Biochemist: The target is an S1 motif domain-containing protein from Nocardia.

Target sequence: MSRTIRIPAAELADHVGESVVGYGTLTQAGVVQPGGDLVVAVFGVETNRREKSFTPGQLVELEVTE

Starting nanobody, numbered sequentially: QVQLQESGGGLVQPGGSLRLSCAASGFTIGDYYMSWVRQAPGEGREWVSDISSGDDNTFYADSVKGRFTIARDNVKNTLYLLMDSLKSDDTAVYYCARLSFDPDDPRKVYLAHWGQGTQVTVSS

Co-folded model of the target and the binder:
């Protein structure tokens, strides 16, 4: 059984390949230039691809496998 | 090829309304994070509103909250900005844009694909 952790969205780019609760598998994340005021994350691939923004401090919940 | 074409701008009086359109080609608009930005003469670009893919999560600058609405029509592959209660401070060229990740640094995102813009003028 995996457990979850909460991280700031600013850290999402370090967690590509992991599952984010409510969104699915994180396939990419980056910070909008210039300024760095938004994080954009990509979930899924191909026909199920979705992009979602977060503020950098917004907490998101990751599924972590031990 | 990715292209965006804005339309629907014009001259309106304060308190008036306009609907801007952004027709997309070369990609499915519902799959991408999309933005409206504006630029007044002699000023930098000001971020107006965003819509995420899939879930229609929306975000607005404080200067336009409660007056502007971003919307998407996936059948027509078109993004809209519905503007109500327009003020002179809203006078600008309005652009729609698609975010793109930097191919050389996947941790960076830009507004990379822009239309030519549509002029909105609010004058008393």

Structural biologist: Every structure and binding effect here is computed rather than measured.

Biochemist: How does the first trial, F101Y with R107Y, rank against the starting reference?

Structural biologist: Below it, by prediction. In the binder's CDR3, F101 lies against target Q28, A29, V40 and V42, while R107 forms a salt bridge with target D14. The variant cannot be placed reliably, so its contacts offer no explanation.

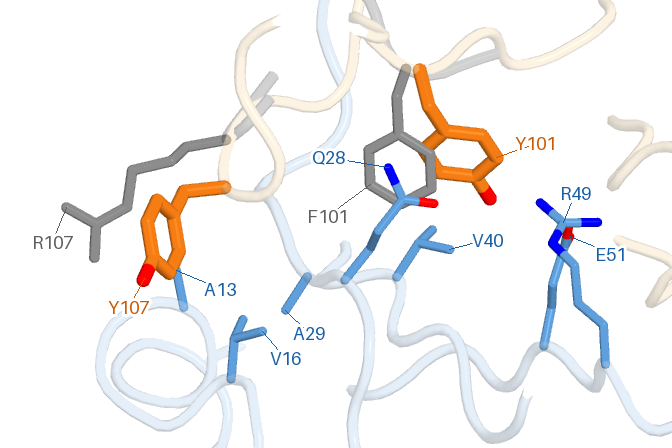
F101Y and R107Y near target A13, Q28 and V40, with old side chains gray, new ones orange and target residues blue. The close-ups each come from a single predicted structure, whose polar contacts are dashed; the text follows the consensus of the predictions, so the two can differ.

Biochemist: Is Y33L an improvement?

Structural biologist: Yes, a predicted improvement, and it becomes the reference. This CDR1 position gives up a hydrogen bond to target S53, keeps its backbone bond to E51 and adds packing against V40 and K52. The smaller leucine may fit these strands better than tyrosine.

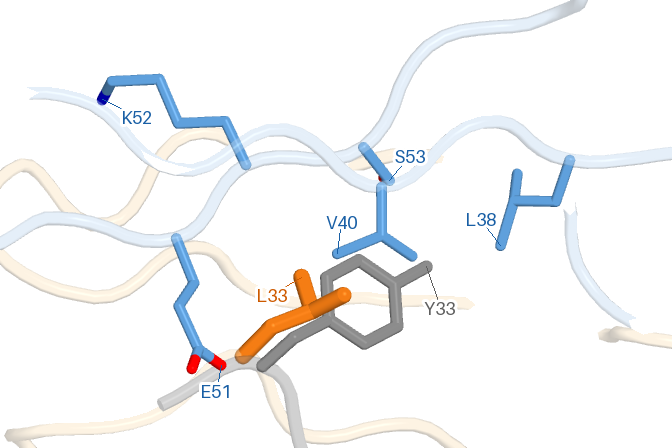
Y33L beside target V40, E51, K52 and S53.

Biochemist: How do Y32P and F59R affect recognition?

Structural biologist: Predicted recognition improves, so both edits carry forward. Binder position 32 only grazes the target either way. In CDR2, F59 rests on target L38 and T55, whereas arginine hydrogen-bonds to target S53 and T55 and packs against S53 and F54. A long hydrogen-bond donor plausibly suits this hydroxyl-bearing patch, though the trial isolates neither edit.

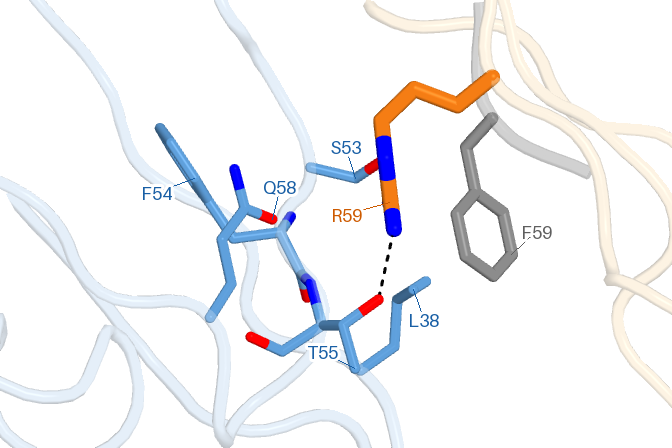
F59R beside target L38, S53, F54 and T55.

Biochemist: Does P32N with V109F compromise binding?

Structural biologist: No, it is predicted to match the reference, which stays. Binder position 32 remains peripheral. Like valine, F109 covers target G30, V31, V32 and V40 and pairs its backbone with V31 and Q33. It also reaches target Q28 and A29, but binder F101 loses A29 and V40, so gains and losses may cancel.

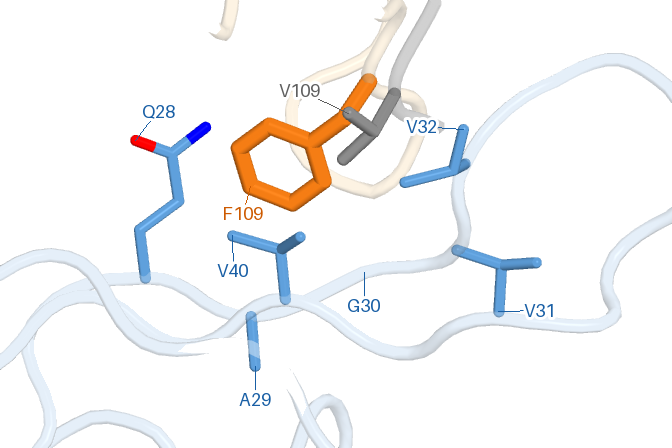
V109F beside target Q28 through V32 and V40.

Biochemist: Any benefit from S53T with F101Y?

Structural biologist: None; the pair is a predicted liability. Binder T53 keeps serine's hydrogen bonds to target E51 and adds one to K52. Binder Y101 retains only target Q28, losing A29, G30, V40 and V42. Its hydroxyl may be unwelcome on that nonpolar patch, although threonine could contribute too.

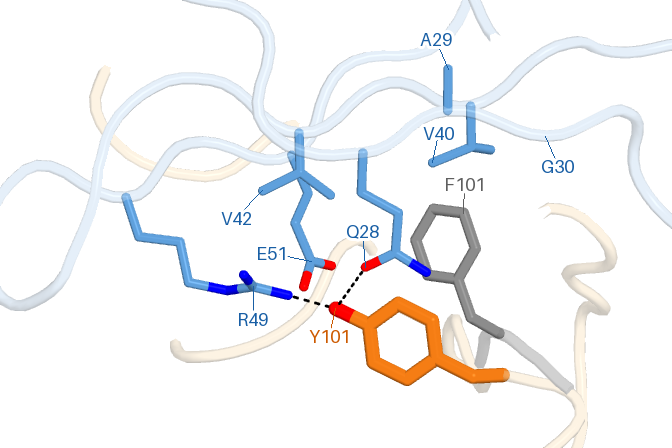
F101Y near target Q28, A29, V40 and V42.

Biochemist: Does R59Y bring stronger binding?

Structural biologist: No, modelled binding weakens. Tyrosine leans on target L38 and T55, much as the original phenylalanine does, and arginine's hydrogen bonds to target S53 and T55 disappear. Ring packing seems a poor substitute.

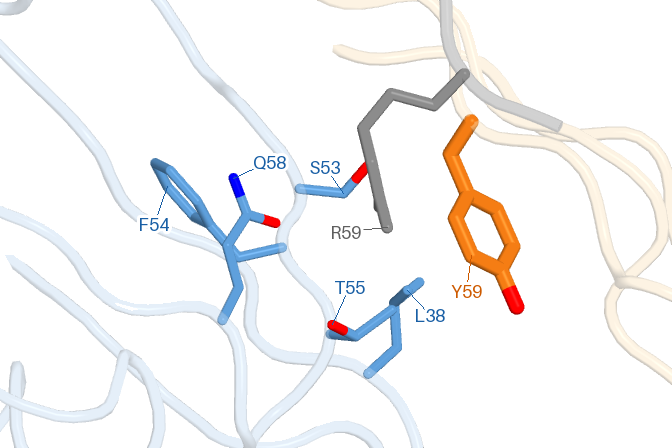
R59Y beside target L38, S53 and T55.

Biochemist: Where does L33Y with K108R rank?

Structural biologist: Far below the reference in the predictions. Beforehand, binder L33 touches target V40, E51 and K52, and binder K108 touches target Q33. No dependable pose emerges afterward. Undoing the favorable Y33L edit is a reasonable suspect.

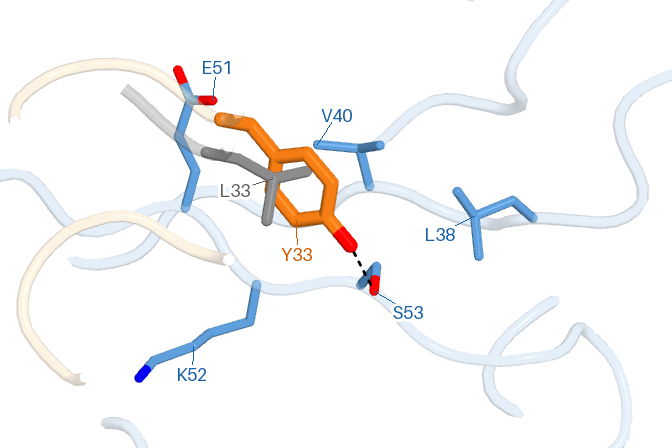
L33Y near target V40, E51 and K52.

Biochemist: Does R59N improve on the reference?

Structural biologist: No, it's a predicted step backward. Asparagine still hydrogen-bonds to target S53 but loses T55 and F54. Polarity alone seems insufficient; arginine's reach probably matters too.

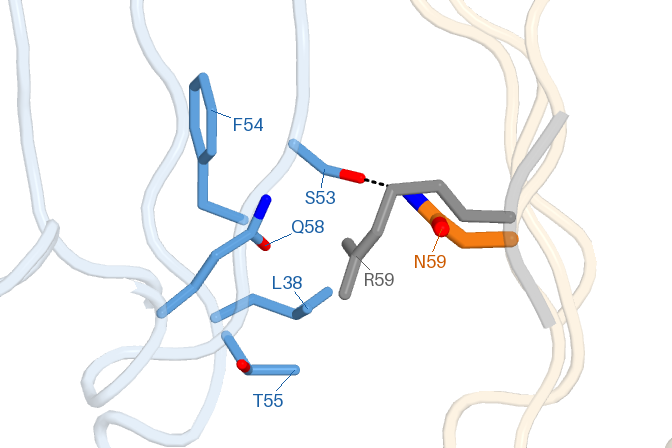
R59N beside target S53, F54 and T55.

Biochemist: What do R59F and K108G do to recognition?

Structural biologist: It suffers badly in the model. The binder shifts, and F59 meets target Y23 and K52 instead of arginine's usual partners. Binder G108, lacking a side chain, loses target Q33, while binder L33 and S53 lose their backbone bonds to target E51. Either edit could drive this rearrangement.

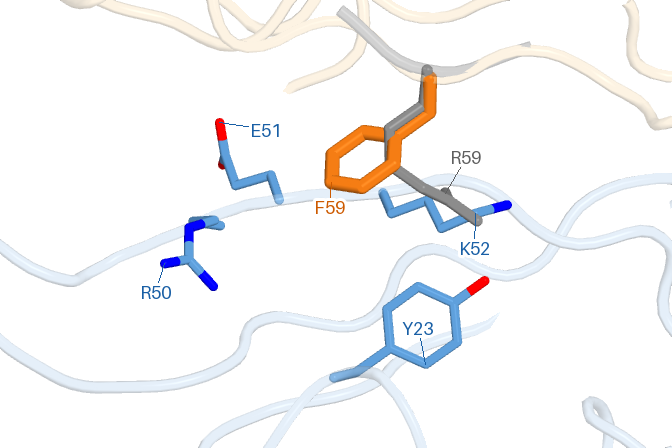
R59F near target Y23 and K52, with the old binder laid onto the new pose.

Biochemist: Does R107K with V109L compromise binding?

Structural biologist: Yes, severely, by prediction. Binder K107 still touches target A13 but, despite its charge, loses the D14 salt bridge and the hydrogen bonds to A13 and V31. Binder L109 loses target V40 and the backbone pairing with V31 and Q33, and the pose moves. Together, even these conservative edits seem to unseat CDR3.

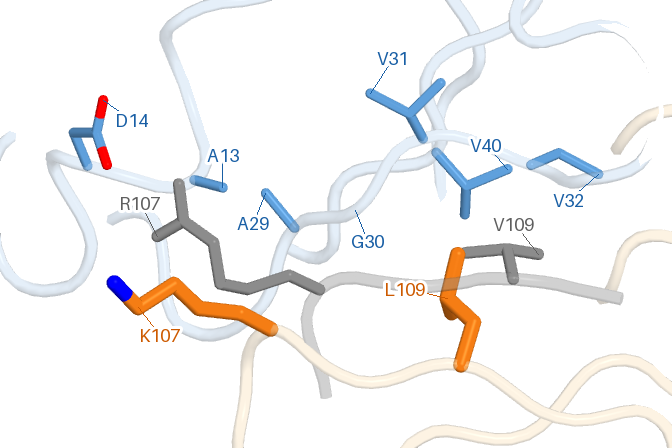
R107K and V109L near target A13, D14, V31 and V40.

Biochemist: Is anything gained from F101R with Y110W?

Structural biologist: No, the pair is a computed liability. Binder R101 merely brushes target Q28. In a shifted pose, binder W110 takes over much of phenylalanine's patch, including target V40 and V42, whereas Y110 only touches Q33. That surface seems to prefer a ring to a charge, but the new packing doesn't rescue the design.

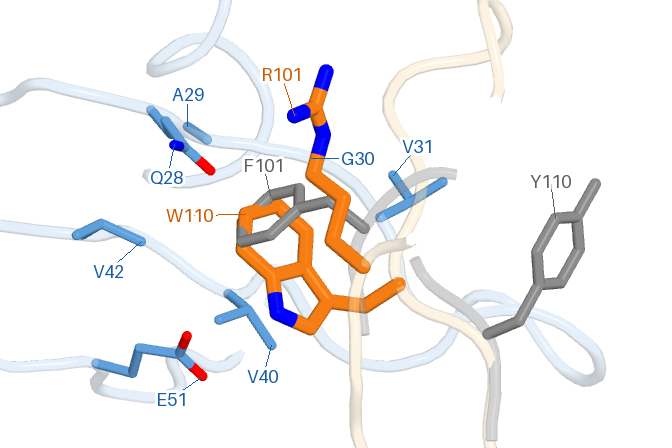
F101R and Y110W near target Q28, V40 and V42.

Biochemist: Do L33H and R59M strengthen binding?

Structural biologist: No, predicted binding weakens greatly. Binder H33 trades leucine's contacts with target V40, E51 and K52 for packing and a hydrogen bond at target S53. Binder M59 lies along target S53 through T55 without arginine's hydrogen bonds. Each site plausibly receives less suitable chemistry.

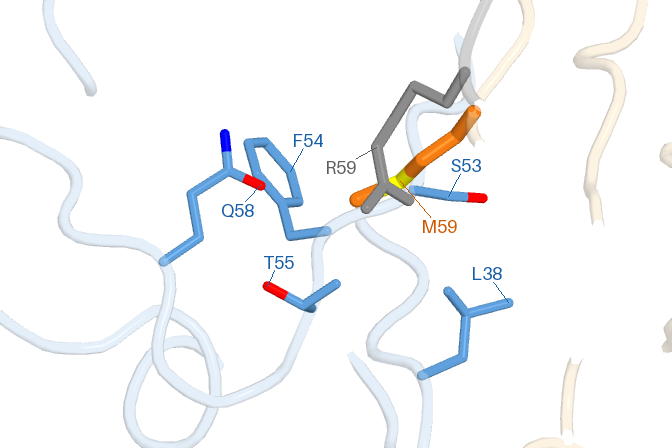
R59M beside target S53, F54 and T55.

Biochemist: How should R107W with V109Q be ranked?

Structural biologist: Far below the reference, as modelled. The pose changes and neither position keeps a stable contact, so the salt bridge to target D14 and the backbone pairing with V31 and Q33 vanish. Tryptophan lacks the charge, and polar glutamine probably suits the target's valines poorly.

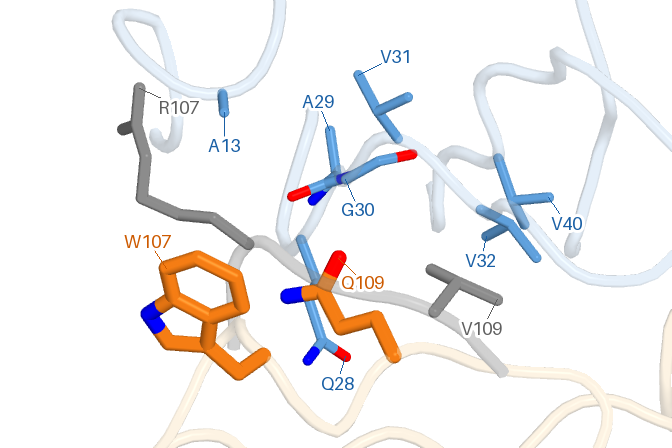
R107W and V109Q near target A13, V31, V32 and V40.

Biochemist: Is S53A with P106T an improvement?

Structural biologist: No, it's predicted to be on par, and neither edit is kept. Binder A53 preserves backbone pairing with target E51, with packing replacing serine's side-chain hydrogen bond. Binder T106 likewise swaps proline's backbone bond to target Q28 for packing. Neither original side chain appears essential.

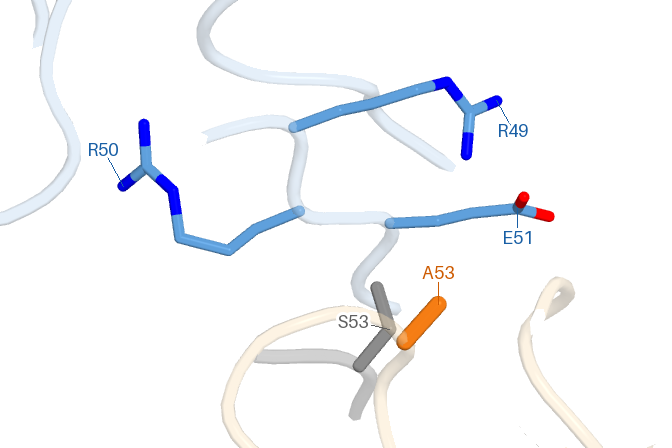
S53A beside target R49, R50 and E51.

Biochemist: How does recognition respond to D102S with K108R?

Structural biologist: It improves in the prediction, making this the reference. The contacts don't explain why: binder position 102 has no lasting target contact either way, and 108 rests against target Q33 before and after. Neither edit can take sole credit, but the result strengthens the suspicion against L33Y in the earlier K108R trial.

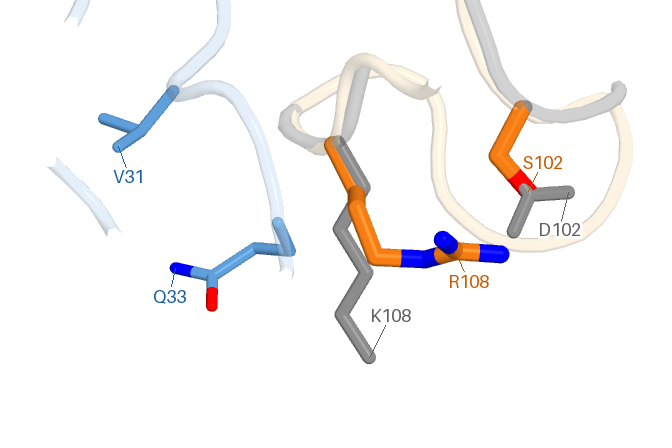
D102S and K108R, shown with target V31 and Q33.

Biochemist: Do D50T and R108L compromise binding?

Structural biologist: Yes, a large loss is predicted. Binder D50 hydrogen-bonds to target S53, whereas threonine touches L38 instead, and binder R59 loses its bond to target T55. Binder L108 still meets target Q33. A disturbed polar network in CDR2 may be responsible, though losing the charge at 108 could also matter.

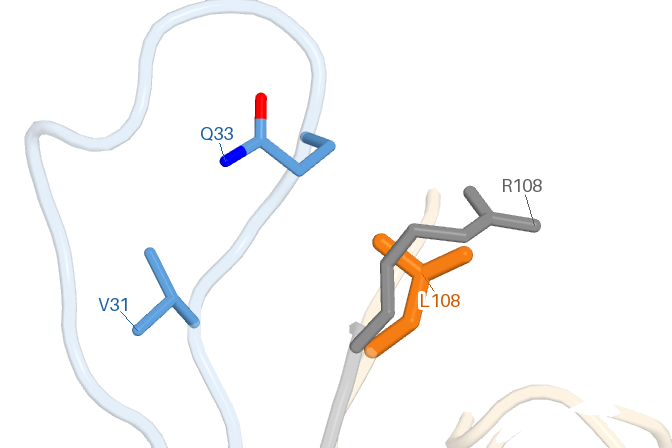
R108L beside target V31 and Q33.

Biochemist: Any binding benefit from R59F with Y110F?

Structural biologist: None; it's a major predicted liability. Binder position 110 hardly reaches target Q33 with either ring. Binder F59 keeps only packing against target S53, without arginine's hydrogen bonds. That echoes the single edits at 59, making it the likelier cause.

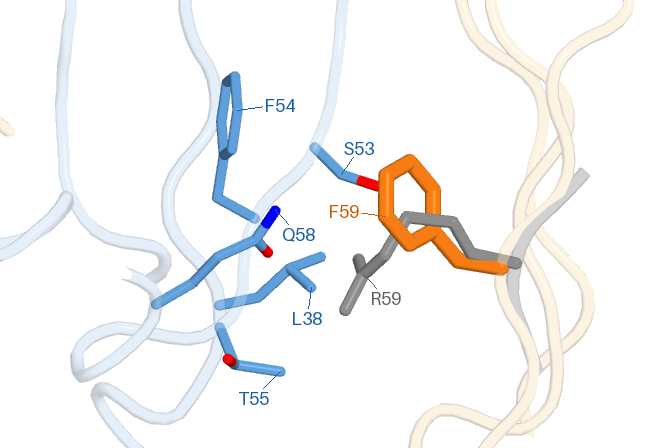
R59F beside target S53, F54 and T55.

Biochemist: Does S53K make binding stronger?

Structural biologist: No, expected binding matches the reference, so serine stays. Lysine exchanges the hydrogen bonds to target E51 for a backbone bond to K52. Target K52 also gains a hydrogen bond from binder S52 but loses its salt bridge with binder D55, perhaps an even trade.

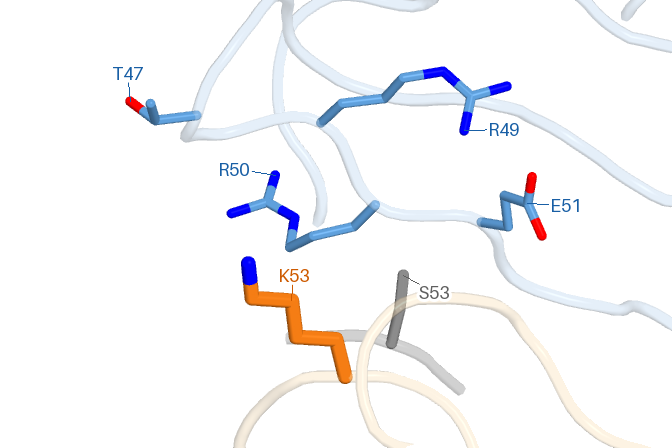
S53K near target R49, R50 and E51.

Biochemist: How does P32Y with V109T compare with the reference?

Structural biologist: It is predicted to fall far below. Binder Y32 reaches target R49, where proline only skims E51. Binder T109 keeps just target G30, losing the valine contacts and backbone pairing as the pose shifts. Threonine resembles valine in shape, so its hydroxyl may be the problem, but the edits aren't separated.

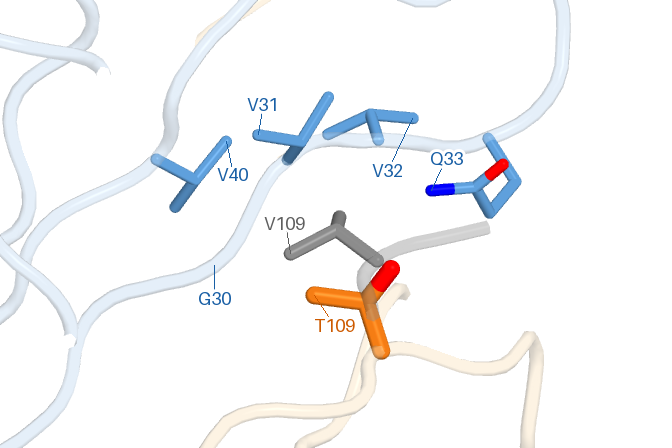
V109T near target G30 through Q33 and V40.

Biochemist: Which design is best overall?

Structural biologist: The one carrying Y32P, Y33L, F59R, D102S and K108R. It is predicted to bind far better than the start, with a confidently modelled interface.

Its sequence: QVQLQESGGGLVQPGGSLRLSCAASGFTIGDPLMSWVRQAPGEGREWVSDISSGDDNTRYADSVKGRFTIARDNVKNTLYLLMDSLKSDDTAVYYCARLSFSPDDPRRVYLAHWGQGTQVTVSS

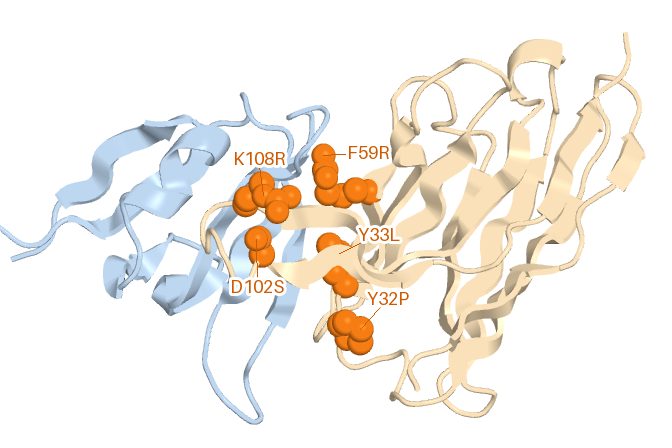
The final complex, with the target pale blue, the binder pale orange and side chains that differ from the start as orange spheres.

Biochemist: What does this target want from a binder?

Structural biologist: The predictions favor a grip on two regions. Along target E51 through T55, they favor leucine at binder 33, which also reaches target V40, and arginine at binder 59, long enough to hydrogen-bond to both target S53 and T55. Binder D50 and D55 add polar contacts, while binder position 53 tolerates some variety.

Along target Q28 through Q33, they favor nonpolar side chains at binder 101 and 109: phenylalanine at the first, and at the second valine or possibly phenylalanine, with backbone pairing intact. Binder R107 supplies the salt bridge to target D14, and binder R108 lies against target Q33.

The clearest things to avoid are tyrosine at binder 33 and aromatic or short side chains at 59. Paired edits also argue, less directly, against polar groups at 101 or 109, leucine at 109, and replacing R107.